# Minibinder designs against BlaI

The target was BlaI, a transcriptional regulator from Actinomycetes. The site spanned a helical face, the neighbouring strands and a few loop residues.

Target sequence: MGPTPMNANPIPGLGSLESEVMSALWRSREPLSVREVIESLSGRDPAYTTISTVLENLRRKGWVERERVGRLWFYRPMRDRNSLAADRMRGALDDSGDAREALLLFVDRMDPNDLDVLRELLADVPRDEDT

Starting binder, 92 residues: SSEEEFSEEDKEDLQNGLSAFEEYLKEQKARGVDVTEAEKAVQEIKQYIEEGDYEEAIHRLAEAAGKYMSEDEIRYLFFNPGLSFLERRRNQ

Predicted structure:
Amino acid sequence: MGPTPMNANPIPGLGSLESEVMSALWRSREPLSVREVIESLSGRDPAYTTISTVLENLRRKGWVERERVGRLWFYRPMRDRNSLAADRMRGALDDSGDAREALLLFVDRMDPNDLDVLRELLADVPRDEDT
Amino acid sequence: SSEEEFSEEDKEDLQNGLSAFEEYLKEQKARGVDVTEAEKAVQEIKQYIEEGDYEEAIHRLAEAAGKYMSEDEIRYLFFNPGLSFLERRRNQ
Repeated sequence: MGPTPMNANPIPGLGSLESEVMSALWRSREPLSVREVIESLSGRDPAYTTISTVLENLRRKGWVERERVGRLWFYRPMRDRNSLAADRMRGALDDSGDAREALLLFVDRMDPNDLDVLRELLADVPRDEDT
Repeated sequence: SSEEEFSEEDKEDLQNGLSAFEEYLKEQKARGVDVTEAEKAVQEIKQYIEEGDYEEAIHRLAEAAGKYMSEDEIRYLFFNPGLSFLERRRNQ
């Protein structure tokens, strides 16, 4: 029943431009050059030096890696977006006082379509001890 | 060879970015921050520019700026070249 999520929510630990650059890298299947990152930030036209500096800052923070191909640098995420999201969900459960209760409340608050998807996923996933 | 990635606008942005970074370092030095490593990087960047190696110059500027500046500082300083760091922050 909470409010609709807004696009103004930055990735925790990153500033707003850093978050936009990470989103651009996650949308791509391939590493991106600085120019390609700029092009993916439609509606903005930041300077080349600005995006180069942001990408290097992200690299120092461990969010991206870089590779030199010829004379150009290409950047890719260190972690895929869904893997990061899954790790954060795990962390929230670990930080709860009672993971079972937290899960019950999470499930209780799911809309029915999402709950049906969850039921289907769980039916297809074997337990480690069962294999 | 690298001219496909660097327009004349990109070269102007590099010069403005370097000047802005030098101004930032002057302010940090006045506050007592040790900027010796960054000043050496500025000298190297200028040499790459003189040699026409703009790709390496920009990369080195990005590396040096990333060590001293937050994402907000980078956005304010480099997005609006020609203004001082403090003037750019007031315009955001």

All structures and outcomes here were computed, not measured, and real binding may differ. Every swap was made in the binder and judged against the incumbent, the best design so far.

## Helices 3 and 4

The first design combined E71K and F78Q in helix 4. Neither old residue had assignable contacts, since the starting binder could not be placed reliably. The variant was predicted to be a poorer binder. Its placement stayed uncertain, leaving no structural explanation.

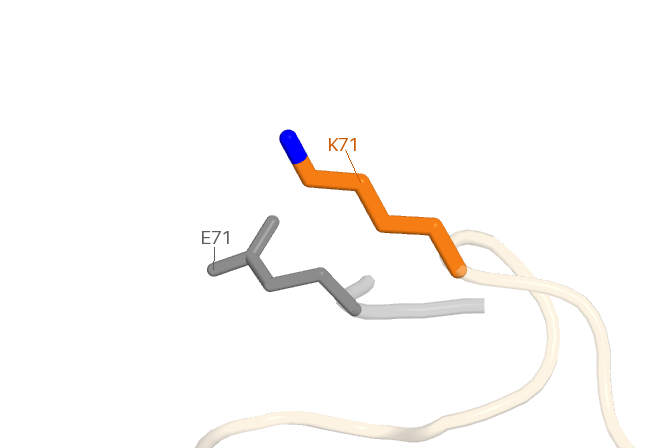
E71K, with the old binder overlaid on the new pose and no target residue near enough to draw (close-ups show old side chains gray, new ones orange and target residues blue). In every panel, a dashed line is a polar contact in that particular model; the text counts only contacts that most of the models share.

F78L was tried alone on the same unplaced start. It made predicted binding stronger and became the incumbent. L78 held no consistent target contact, so the contacts did not explain the gain.

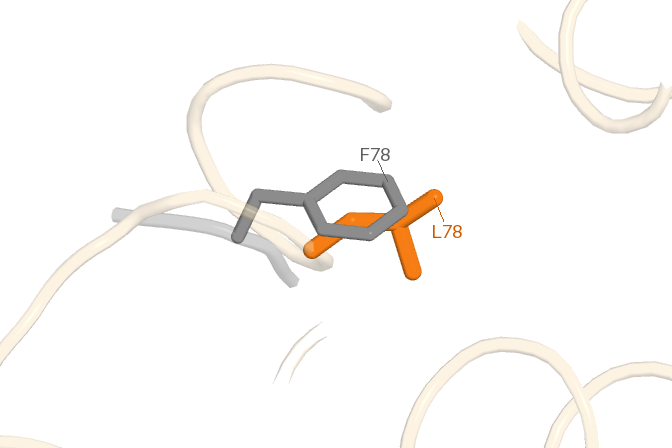
F78L, with the old binder overlaid on the new pose and no target residue within drawing range.

Next came E55Y with R75Y. Binder E55 had hydrogen-bonded to target Y75 and the backbone of target W73, while binder R75 grazed target L17, T50 and V54. With these swaps, the binder ranked far below the incumbent in prediction. No reliable placement remained, and either swap could have been responsible.

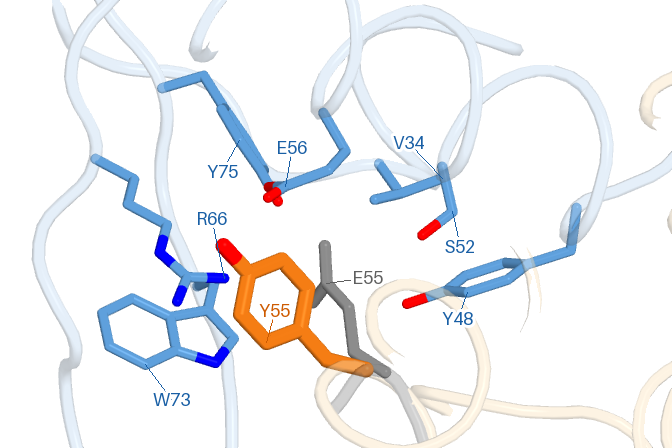
E55Y overlaid on the earlier pose, with target V34, Y48, S52, E56, R66, W73 and Y75.

E55A was paired with E71R. Binder E55 had the same strand contacts, and E71 hydrogen-bonded to target N57 near the like-charged target E18. The computed verdict was strongly destabilizing for binding. The pose became uncertain, perhaps because both side chains' hydrogen bonds were disrupted together.

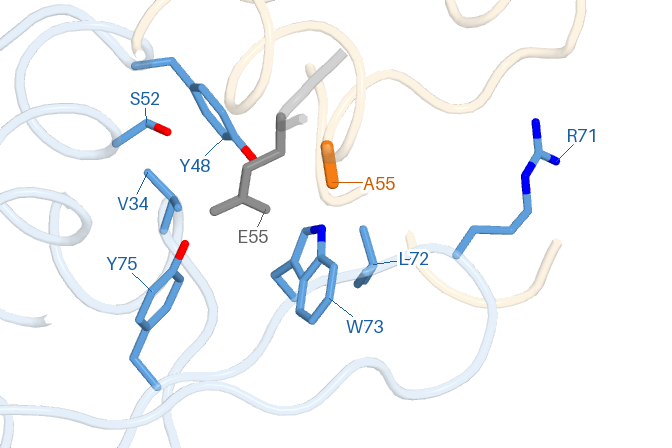
E55A, with target V34, Y48, S52, R71, L72, W73 and Y75.

## The N-terminal loop and the helical face

E4I and G66V changed a loop residue that brushed target R35 and a helix 3 glycine with no lasting contact. In this variant, the modelled interaction was greatly strengthened, and it became the incumbent.

The pose shifted. I4 only skimmed target L72, but V66 nestled against target E56, N57 and R60, and its backbone hydrogen-bonded to R60. Binder H59 gained contacts with target R66 and W73, and A62 with target S52, while binder E5 lost its hold on target R35 and Y48. Valine plausibly supplied packing surface that glycine lacked, though neither swap was tested alone.

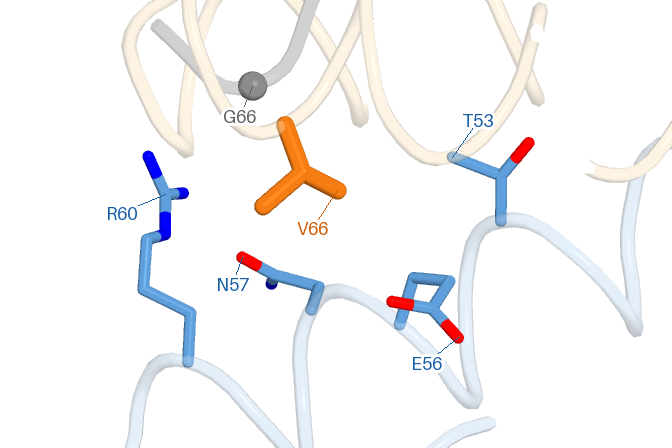
G66V, with the old binder overlaid on the new pose, beside target T53, E56, N57 and R60.

## Helices 3 and 4 along the charged patches

E56A changed a helix 3 glutamate that formed a salt bridge with target R68. It sharply weakened predicted affinity. Alanine kept no stable contact, and the backbone of binder M69 lost its hydrogen bond to target R60. As a lone swap, it suggested that the charge pairing mattered.

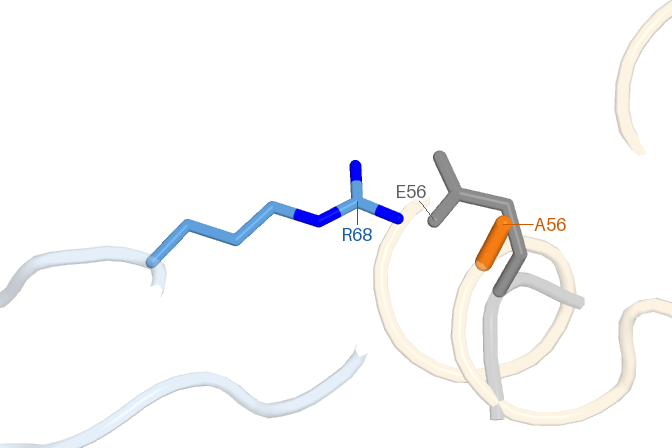
E56A, with target R68.

E71K and L78E followed. Binder E71 had formed a salt bridge with target K61, and L78 had rested on target T53. The variant behaved as a weaker binder in the model. K71 made no lasting contact, while E78 took over K61 and hydrogen-bonded to target N57, close to the acidic target E18. Moving the bridge apparently did not make up for lost contacts, including binder H59's hydrogen bond to target W73.

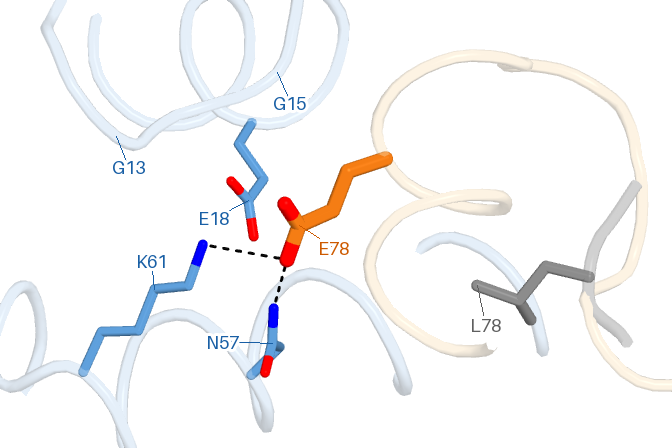
L78E, with the old binder overlaid on the new pose, beside target G13, G15, E18, N57 and K61.

V66R and E71R replaced the valine lying against target E56, N57 and R60 and the glutamate paired with target K61. They made predicted binding much weaker. The binder could no longer be placed with confidence, possibly because the arginines faced the already positive R60 and K61.

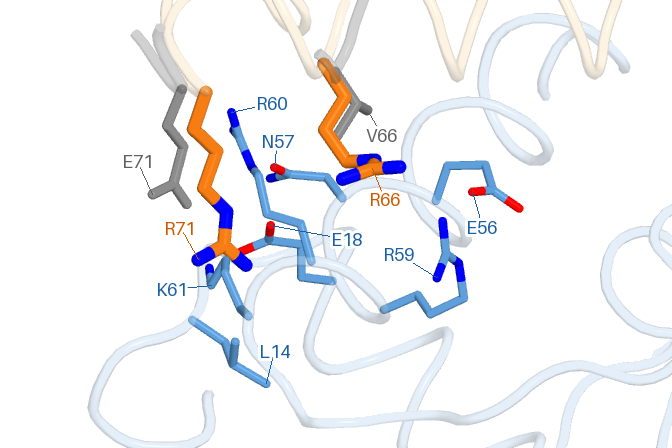
V66R and E71R overlaid on the earlier pose, with target L14, E18, E56, N57, R59, R60 and K61.

I4L was combined with H59E. Binder I4 had skimmed target L72, while H59 lay against target E56, R66 and W73 and hydrogen-bonded to the latter two. This design ranked far below the incumbent as a predicted binder. L4 had no regular contact. E59 gained a salt bridge to target R66 and a hydrogen bond to target Y75, but sat near target E56, where repulsion may have outweighed those gains.

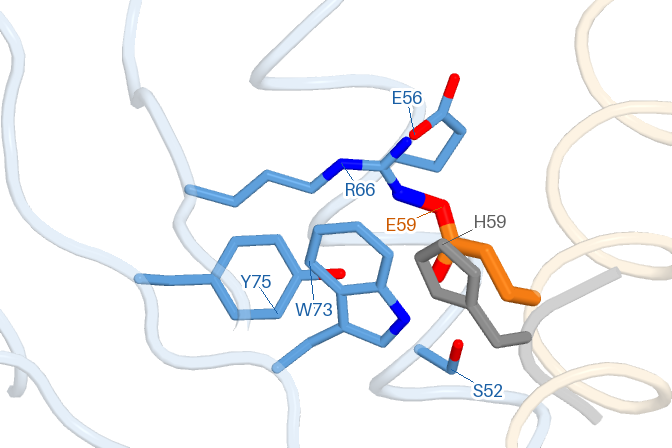
H59E, with target S52, E56, R66, W73 and Y75.

I58K came with E71T. Binder I58, in helix 3, had leaned on target Y48 and T49, and E71 was paired with target K61. The computed verdict was again strongly destabilizing. No dependable pose emerged. Putting charge into a hydrophobic contact and removing the salt bridge could both have contributed.

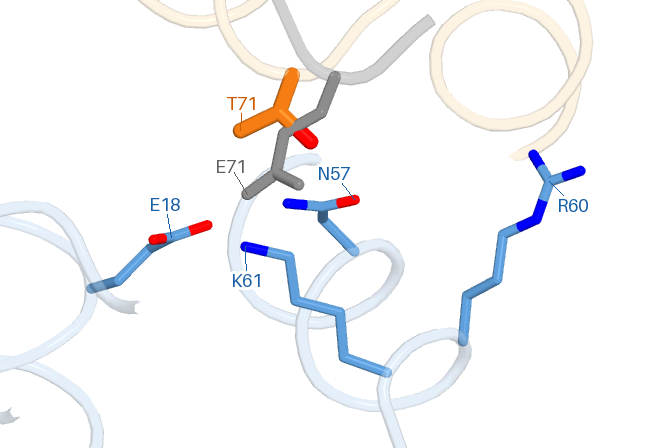
E71T, with target E18, N57, R60 and K61.

V66R returned with L78F, altering the valine against target E56, N57 and R60 and the leucine on target T53. The modelled interaction was weakened. In a shifted pose, binder R66 hydrogen-bonded to target N57 but lay against the like-charged target R60, and F78 sat on target T49. The bridge from binder E56 to target R68 was lost, suggesting that the larger side chains displaced a useful arrangement.

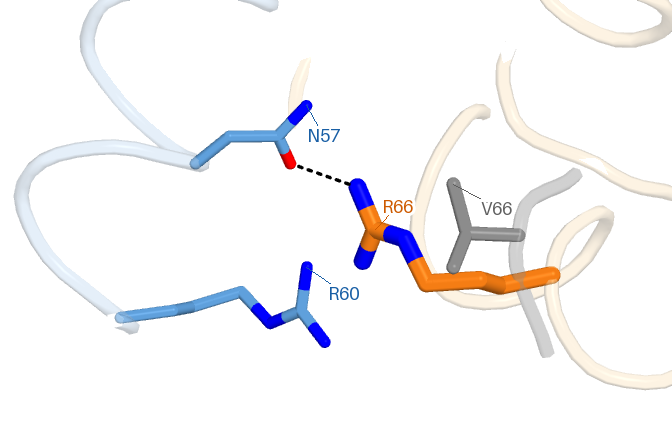
V66R, with the old binder overlaid on the new pose, beside target N57 and R60.

## The strands and the loops

E55Y was now paired with S70P. In this incumbent, binder E55 hydrogen-bonded to target Y48 and touched target L72, while loop residue S70 grazed target R60. The pair improved predicted affinity and became the incumbent.

Y55 lay against target L72 and hydrogen-bonded to the backbone of target W73. P70 had no persistent contact, and binder E3 gained contacts with target S33, R35 and L72. The aromatic ring may have suited the strand surface, or proline may have stiffened the loop. The earlier loss with E55Y involved a different partner swap and pose, so tyrosine's effect alone remained unknown.

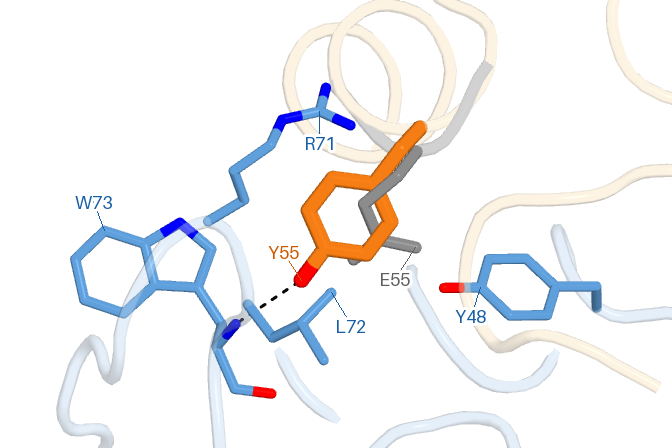
E55Y, with target Y48, R71, L72 and W73.

S2T changed an N-terminal serine that brushed target R35. The variant was predicted to be about equivalent to the incumbent and was not kept. T2 hydrogen-bonded to R35 through its backbone, a peripheral contact that seemed to add little.

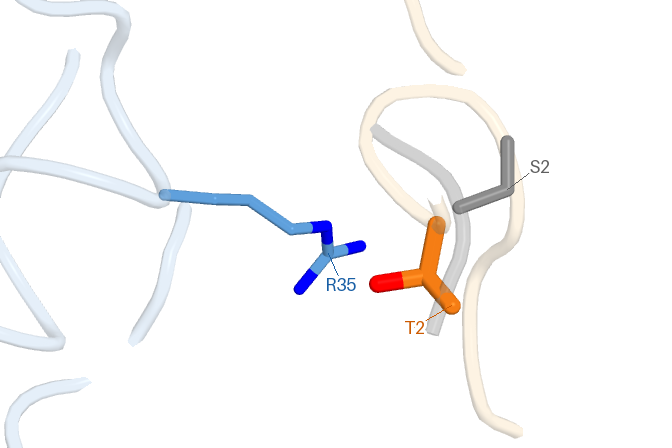
S2T, with target R35.

S2L was combined with D10E in helix 1. Both old residues had grazed target R35, and D10 also target Y48 and T49. The swaps made predicted binding little different, and the incumbent stayed. L2 still only brushed R35, while the longer E10 formed a salt bridge with it and leaned on Y48. Binder H59 traded its hydrogen bonds to target R66 and W73 for one to target Y48, perhaps cancelling any gain.

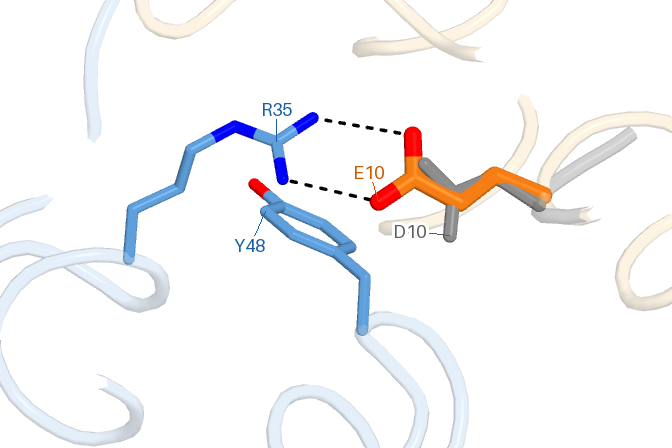
D10E, with target R35 and Y48.

## Helix 4 and its neighbours

H59R and L78V changed the histidine bonded to target R66 and W73 and the leucine that rested on target T53, its backbone bonded to target T50. This design ranked far below the incumbent in prediction. Its placement was unreliable. Arginine may have repelled target R66, or valine, shorter and less suited to helices, may have fitted poorly.

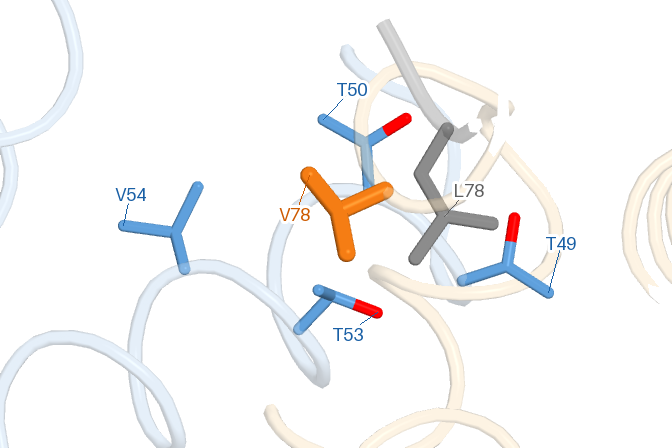
L78V overlaid on the earlier pose, with target T49, T50, T53 and V54.

D10E was also tried with F79H. Binder D10 had lightly touched target R35, Y48 and T49, and F79 lay on target V54. The computed verdict was roughly neutral for binding, and neither swap was kept. E10 again bridged to target R35, H59 again switched to target Y48, and H79 held no consistent contact. Gains and losses may have balanced.

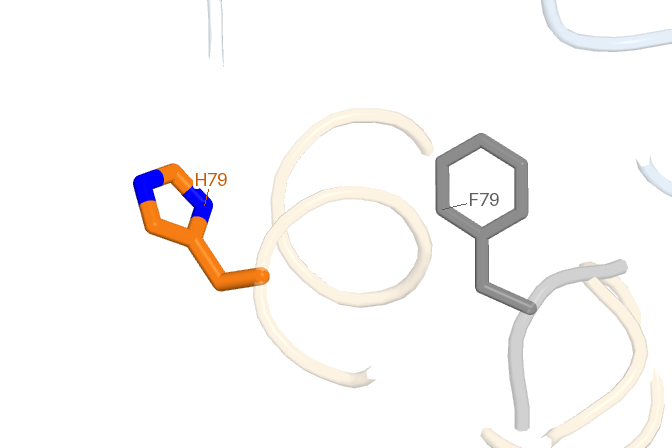
F79H, with the old binder overlaid on the new pose and no target residue close enough to draw.

## What the predictions favored

The best design carried E4I, E55Y, G66V, S70P and F78L. It was predicted to bind far better than the start, with a confidently modelled interface.

Final sequence: SSEIEFSEEDKEDLQNGLSAFEEYLKEQKARGVDVTEAEKAVQEIKQYIEEGDYYEAIHRLAEAAVKYMPEDEIRYLLFNPGLSFLERRRNQ

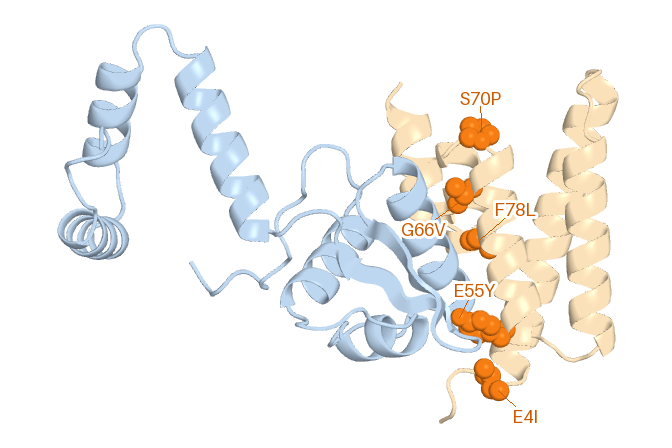
The final complex, with the target pale blue, the binder pale orange and side chains that differ from the start as orange spheres.

The predictions favored a binder that laid helices 3 and 4 on BlaI with compact nonpolar side chains: I58 on target Y48 and T49, A62 on target S52 and T53, V66 against target E56, N57 and R60, and L78 on target T53. At the strands, they favored aromatic groups able to hydrogen-bond, with binder Y55 and H59 meeting target L72, W73 and R66.

Acidic binder residues answered the target's basic ones. The clearest case was E56 with target R68, joined by E71 with target K61, D53 with target R71 and E63 with target R66. Binder positions 2, 10 and 79 appeared more tolerant.

The predictions disfavored removing the acid at binder 56 or 71, placing charged residues at 58 or 59, and putting arginine at 66. Apart from E56A, those warnings came from paired swaps and were less certain. A new salt bridge did not by itself improve predicted binding when established contacts were lost alongside it.